Client: A methionine stands out on this face of ferredoxin, a small electron-transfer protein, between a glycine-rich loop and an acidic helix.

The target is: MTTWRLAVDADTCIGSGMCAGIAPALFTLVDGVAAPVVTQVPPDDAAVDAAESCPVEAITIRDTADDHLVAPEL

My starting minibinder, 76 residues long, is: SRLKRFKRLMKKFLEYVAENQGENKEEYERLAKEAIKKIDSMSAEEVFEIMLKVAKEGPKGQLDTFLKFVEFVEQQ

In silico complex, binder last:
Amino acid sequence: MTTWRLAVDADTCIGSGMCAGIAPALFTLVDGVAAPVVTQVPPDDAAVDAAESCPVEAITIRDTADDHLVAPEL
Amino acid sequence: SRLKRFKRLMKKFLEYVAENQGENKEEYERLAKEAIKKIDSMSAEEVFEIMLKVAKEGPKGQLDTFLKFVEFVEQQ
């Protein structure tokens, strides 16, 4: 079973809210900073969309099995 | 590569924010439709650059981001 780890770099995050608008089941704003609702999920295109929508690349999605970067694409 | 989806994602965000306004929903939906029409004529790179400008303004949540983006798009 494959799972992805969702992470937000709070120091980089600027609080645009796009990720929470794109993927409200996966990300929320806490005091103006994006945070994952849960830290691990099965593969979900909404997580990729959220990470790709962040203009400052504060969101990373990694595969828990080998820690490779799933999103955003480099 | 990240620009590949950015216009679609920006449209999705604008619609989401407008749909979630209880009061003034009709006005926000009108603003979203106008902005979407404008960005349809723009390249993904241009739309992304506008969002970078919005990000540098330090928006406070989704509605503030929405309004700043609409304002900057109108200046195009």

How do they meet?

Consultant: The binder's first helix lies across target Met18 and Ile22, with arginines reaching target Asp49 and Glu57. Its third helix covers target Pro55, while the following loop and fourth helix meet the target loop from Ile14 to Gly17. These structures and every shift in binding are computed, with no measurement to confirm them.

Client: Each round starts from the best design so far, the baseline. What does the swap Q62L do in the fourth helix?

Consultant: It is predicted to leave binding about the same, so the baseline stays. Gln62 hydrogen-bonds to the backbone of target Gly17. Leucine gives up that bond, still touches Gly17 and adds target Ala20, apparently an even trade.

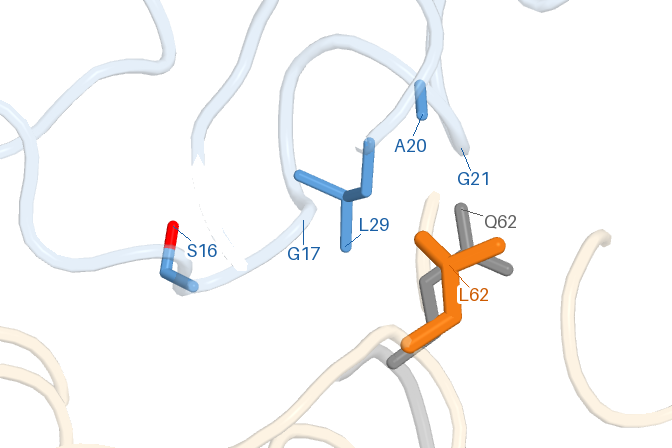
Q62L, with the old side chain gray, the new one orange, and target Ser16, Gly17, Ala20, Gly21 and Leu29 blue. Throughout, dashed lines are the polar contacts of just the one model drawn; the description keeps to bonds found in a majority of the models.

Client: And M10Y, in the first helix?

Consultant: That swap is predicted to weaken binding. Met10 rests against target Met18, whereas the tyrosine variant cannot be placed reliably. A rigid ring may fit poorly where a flexible chain sits.

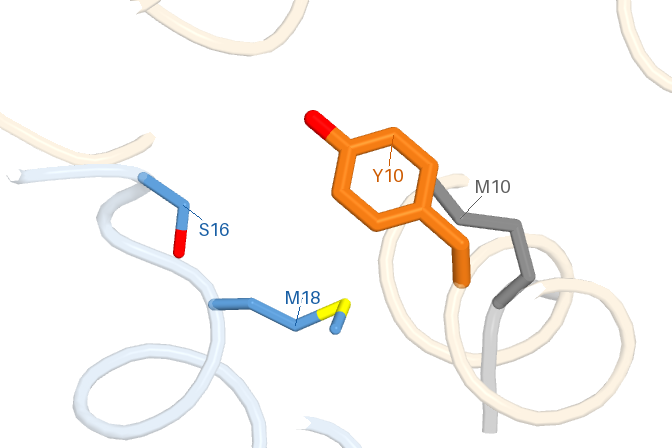
M10Y beside target Ser16 and Met18.

Client: What about R2V, at the start of that helix?

Consultant: Binding is predicted to weaken. Arg2 forms a salt bridge with target Glu57, touches target Glu52 and hydrogen-bonds to the backbone of target Cys54. The variant's position is uncertain, but valine offers neither the charge nor the reach.

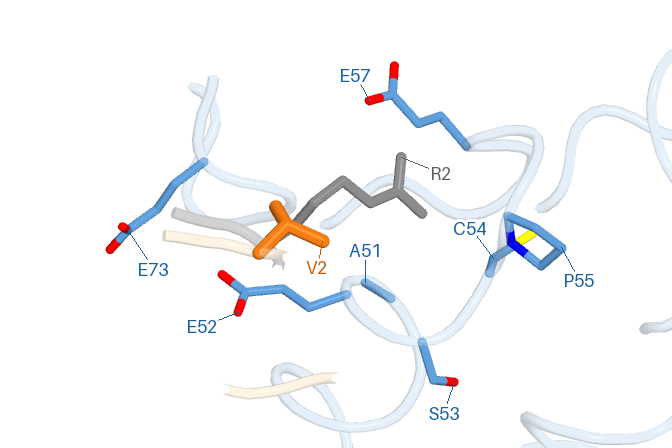
R2V near target Glu52, Cys54 and Glu57.

Client: And the larger R2Y?

Consultant: It too is predicted to weaken binding, with no dependable arrangement of the complex. Since neither a small nor a bulky neutral residue replaces arginine, this acidic patch probably favors positive charge.

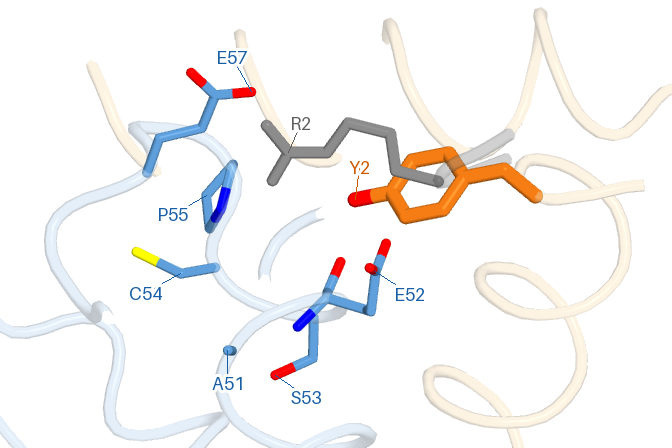
R2Y laid onto the earlier design's pose, near target Glu52, Cys54 and Glu57.

Client: Suppose the binder takes K25P in its second helix, E57D in its third and G61N in the following loop.

Consultant: Together they are predicted to weaken binding. Of the original residues, only Gly61 holds a target contact, a backbone-to-backbone hydrogen bond with Gly15. The variant has no trustworthy placement. Asparagine might distort the loop, or proline its helix, but no swap can be singled out.

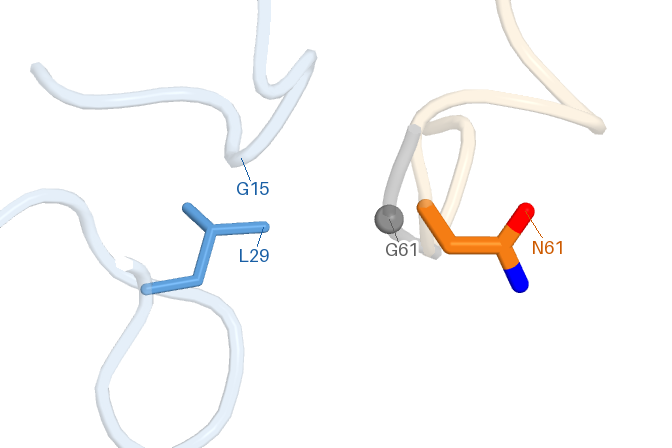
G61N beside target Gly15 and Leu29.

Client: How about Q21V in a loop, F48W in the third helix and Q62L again?

Consultant: This trio is predicted to strengthen binding greatly, and all three enter the baseline. Position 21 has no stable target contact before or after. Trp48 lies against target Pro55, as phenylalanine does, but with a broader ring. Leu62 trades glutamine's hydrogen bond for contact with target Ala20 and Leu29, while still touching Gly17.

Elsewhere, binder Phe13 gains target Gly21 and binder Ala55 gains target Pro55. Q62L alone changes little, so the gain presumably needs at least one of its companions.

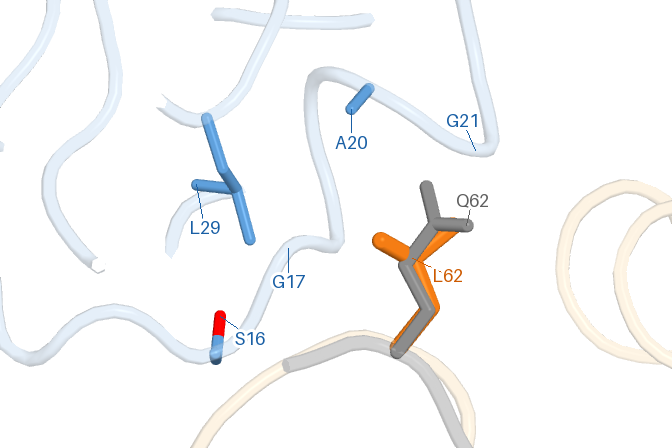
Q62L among target Gly17, Ala20 and Leu29.

Client: What happens with F13G in the first helix?

Consultant: It is predicted to weaken binding sharply. Phe13 covers target Met18 and Gly21, and with glycine the binder finds no convincing position. Losing the ring probably uncovers that nonpolar surface, and glycine may also loosen the helix.

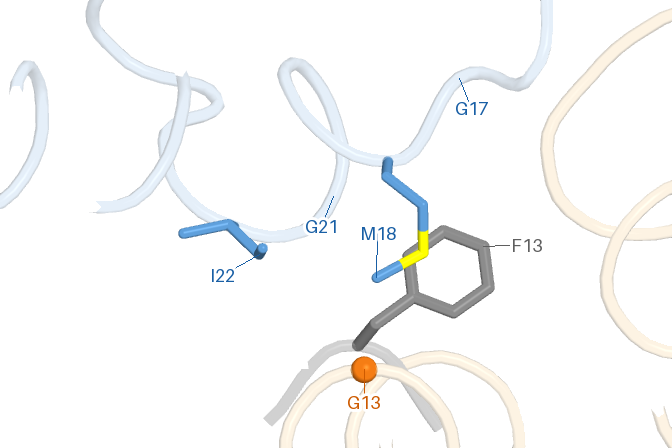
F13G facing target Gly17, Met18, Gly21 and Ile22.

Client: And R5V, earlier in that helix?

Consultant: Much weaker binding is predicted. Arg5 only grazes target Val48 and Asp49, and valine makes no lasting contact. Such light contacts hardly explain the size of the loss, though longer-range attraction to the acidic helix might.

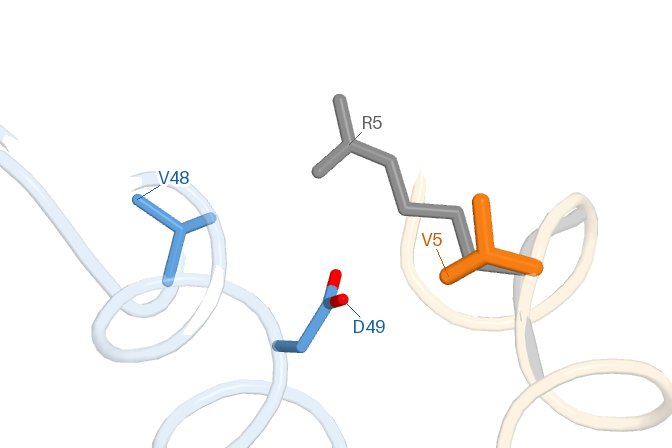
R5V near target Val48 and Asp49.

Client: Next door, what does F6I do?

Consultant: It is predicted to strengthen binding and joins the baseline. Phe6 touches target Met18 and Ser53, yet isoleucine has no persistent target contact. Meanwhile, binder Arg5 gains a salt bridge with target Asp45 and settles against Val48, and binder Thr65 reaches target Met18. The smaller side chain may let the binder seat itself better.

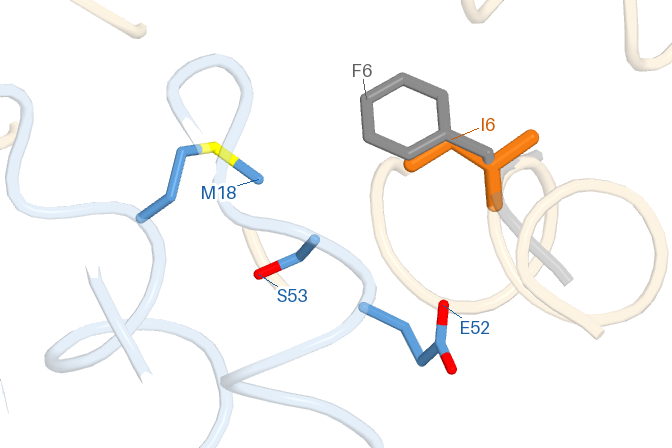
F6I near target Met18, Glu52 and Ser53.

Client: How does a round with A55H, in the third helix, go?

Consultant: Binding is predicted to weaken greatly. Binder Ala55 touches target Pro55. Histidine keeps that contact, adds target Ile14 and hydrogen-bonds to target Ser16. However, binder Arg2 loses its bond to the backbone of target Glu52, and binder Met10 leaves target Met18. The added bulk may shift the rest of the interface.

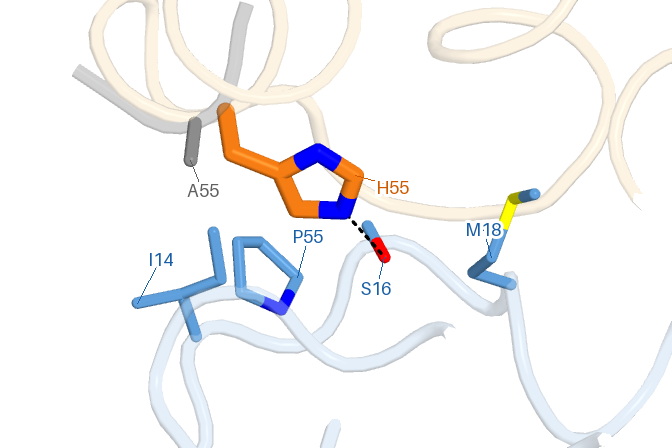
A55H among target Ile14, Ser16, Met18 and Pro55.

Client: Back at binder position 6, what about I6S?

Consultant: Serine is predicted to weaken binding substantially. Neither residue steadily touches the target, but binder Arg5 loses target Asp45 and Val48, and binder Met10 loses target Met18. With isoleucine ahead of both phenylalanine and serine, I infer that a medium-sized hydrophobic residue best positions this helix.

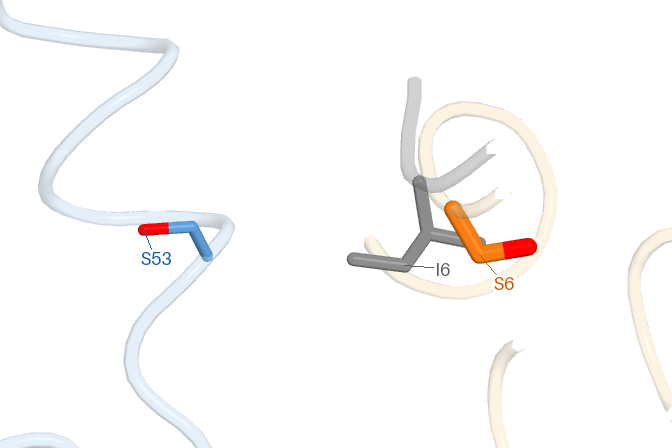
I6S near target Ser53.

Client: And K12F, farther along the first helix?

Consultant: The prediction is far weaker binding. Lys12 lies against target Ile22 and hydrogen-bonds to its backbone. Phenylalanine preserves the packing but cannot donate that bond, suggesting that lysine's polar tip matters.

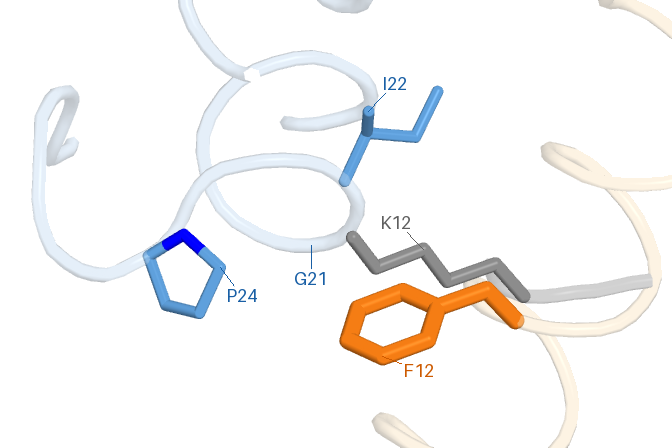
K12F beside target Gly21, Ile22 and Pro24.

Client: What does the hydrophobic swap F13L do?

Consultant: It is predicted to weaken binding severely. Leucine keeps target Met18 and Gly21 and adds Ile22, while binder Lys12 stops packing against that isoleucine. Taken with the glycine result, this suggests a need for a flat ring, which can lie closely over the backbone exposed at target Gly21.

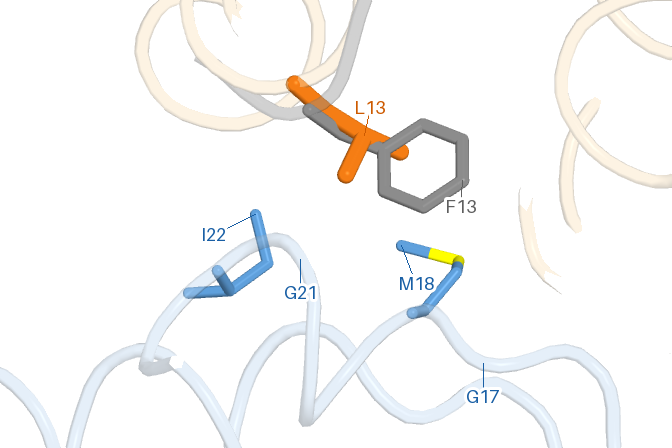
F13L facing target Gly17, Met18, Gly21 and Ile22.

Client: And W48N in the third helix?

Consultant: Asparagine is predicted to weaken binding. Trp48 rests on target Pro55, and the small polar replacement loses that contact. Binder Met10 and Met51 also come away from target Met18. Aromatic faces pair well with proline rings, which probably explains why both phenylalanine and tryptophan sit there.

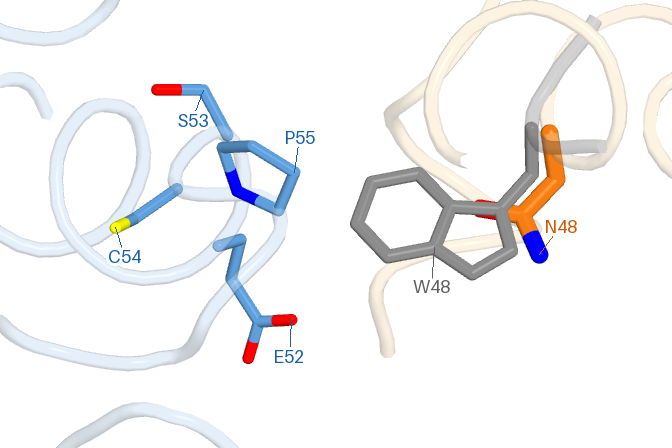
W48N near target Glu52, Ser53, Cys54 and Pro55.

Client: What about R5Y in the first helix?

Consultant: Binding is expected to weaken steeply. In this baseline, Arg5 forms salt bridges with target Asp45 and Asp49 and leans on Val48 and Glu52. Tyrosine holds none of these. As with valine, the missing positive charge is the likely cause.

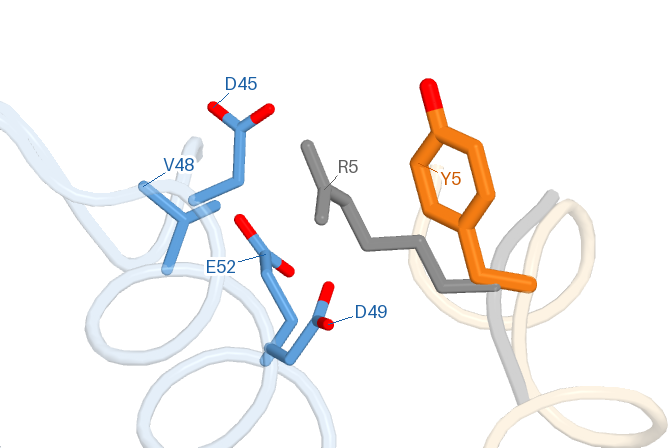
R5Y facing target Asp45, Val48, Asp49 and Glu52.

Client: Suppose a round combines R2N and L9F in the first helix with M51R in the third.

Consultant: The combination is predicted to weaken binding greatly. In the baseline, Arg2 pairs with target Glu52 and Glu57, Leu9 fits against target Ile22, Asp49 and Ser53, and Met51 spans target Met18 and Pro55. The variant's contacts are too uncertain to read. Lost salt bridges, crowding or a buried charge could each contribute.

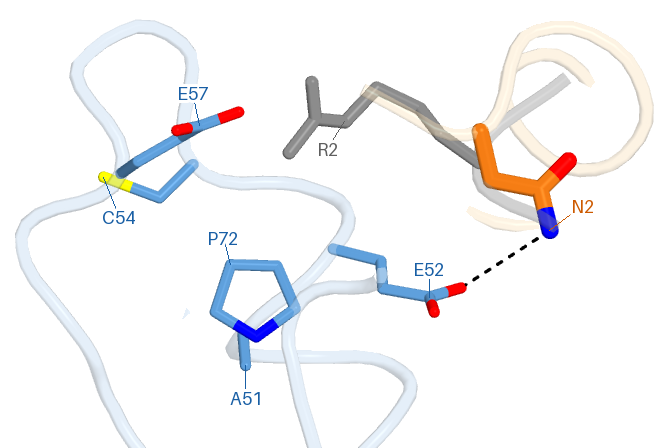
R2N near target Glu52, Cys54 and Glu57.

Client: And F13D and Y16T in the first helix, together with M51L?

Consultant: These swaps are also predicted to weaken binding by a wide margin. They remove the rings covering target Met18, Gly21 and Pro24 and reshape the side chain between target Met18 and Pro55. No reliable complex emerges. The result fits the other losses at binder position 13, but does not isolate that swap.

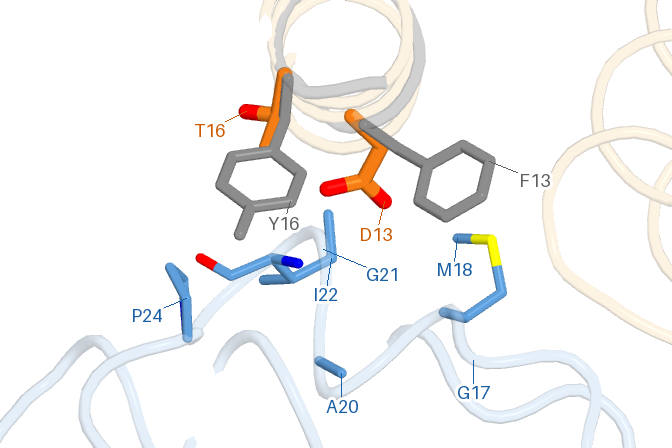
F13D and Y16T laid onto the earlier design's pose, near target Met18, Gly21, Ile22 and Pro24.

Client: What does L62E do in the fourth helix?

Consultant: Glutamate is predicted to weaken binding heavily. Leu62 touches target Gly17 and Ala20, while glutamate keeps only Gly17, and binder Lys60 loses its hydrogen bond to the backbone of target Ile14. Since the similarly shaped glutamine does about as well as leucine in the first round, negative charge near an acidic target is the likelier problem.

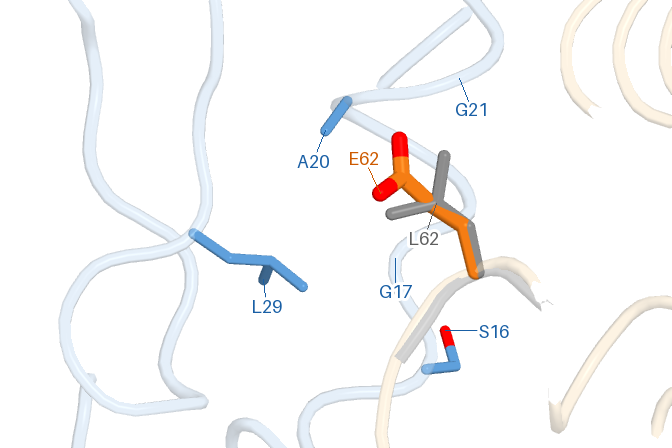
L62E among target Gly17, Ala20 and Leu29.

Client: Which design comes out best overall?

Consultant: The one carrying F6I, Q21V, F48W and Q62L. It is predicted to bind far more strongly than the start, and its interface is modelled with confidence.

Its sequence is: SRLKRIKRLMKKFLEYVAENVGENKEEYERLAKEAIKKIDSMSAEEVWEIMLKVAKEGPKGLLDTFLKFVEFVEQQ

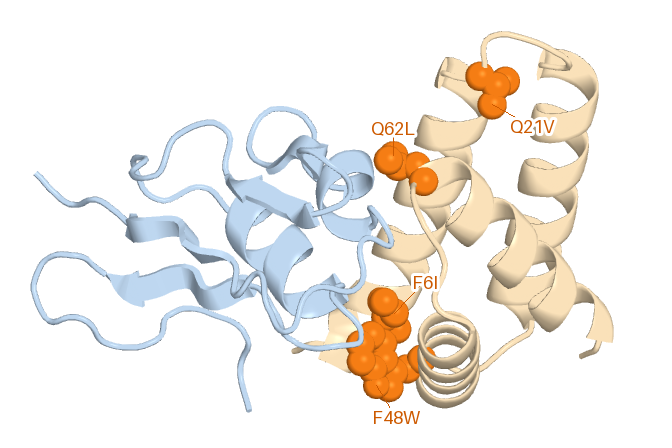
The final complex, with the target pale blue, the binder pale orange and side chains that differ from the start as orange spheres.

Client: So what does this target want from a binder?

Consultant: The predictions favor long, positive side chains along the target's acidic edge: binder Arg2 for Glu52 and Glu57, and binder Arg5 for Asp45 and Asp49. In the nonpolar center, they favor binder Phe13 over target Met18 and Gly21, a flexible Met10 beside it, and an aromatic residue at binder position 48 against target Pro55. At the rim, binder Lys12 bonds to the backbone of target Ile22, and an uncharged residue such as leucine suits binder position 62.

They also favor a medium-sized hydrophobic residue at binder position 6 and a small one at 55. They argue against neutralizing those arginines, removing the aromatic rings or putting an acid at 62. An added local contact is no guarantee of stronger predicted binding, especially when contacts elsewhere are lost.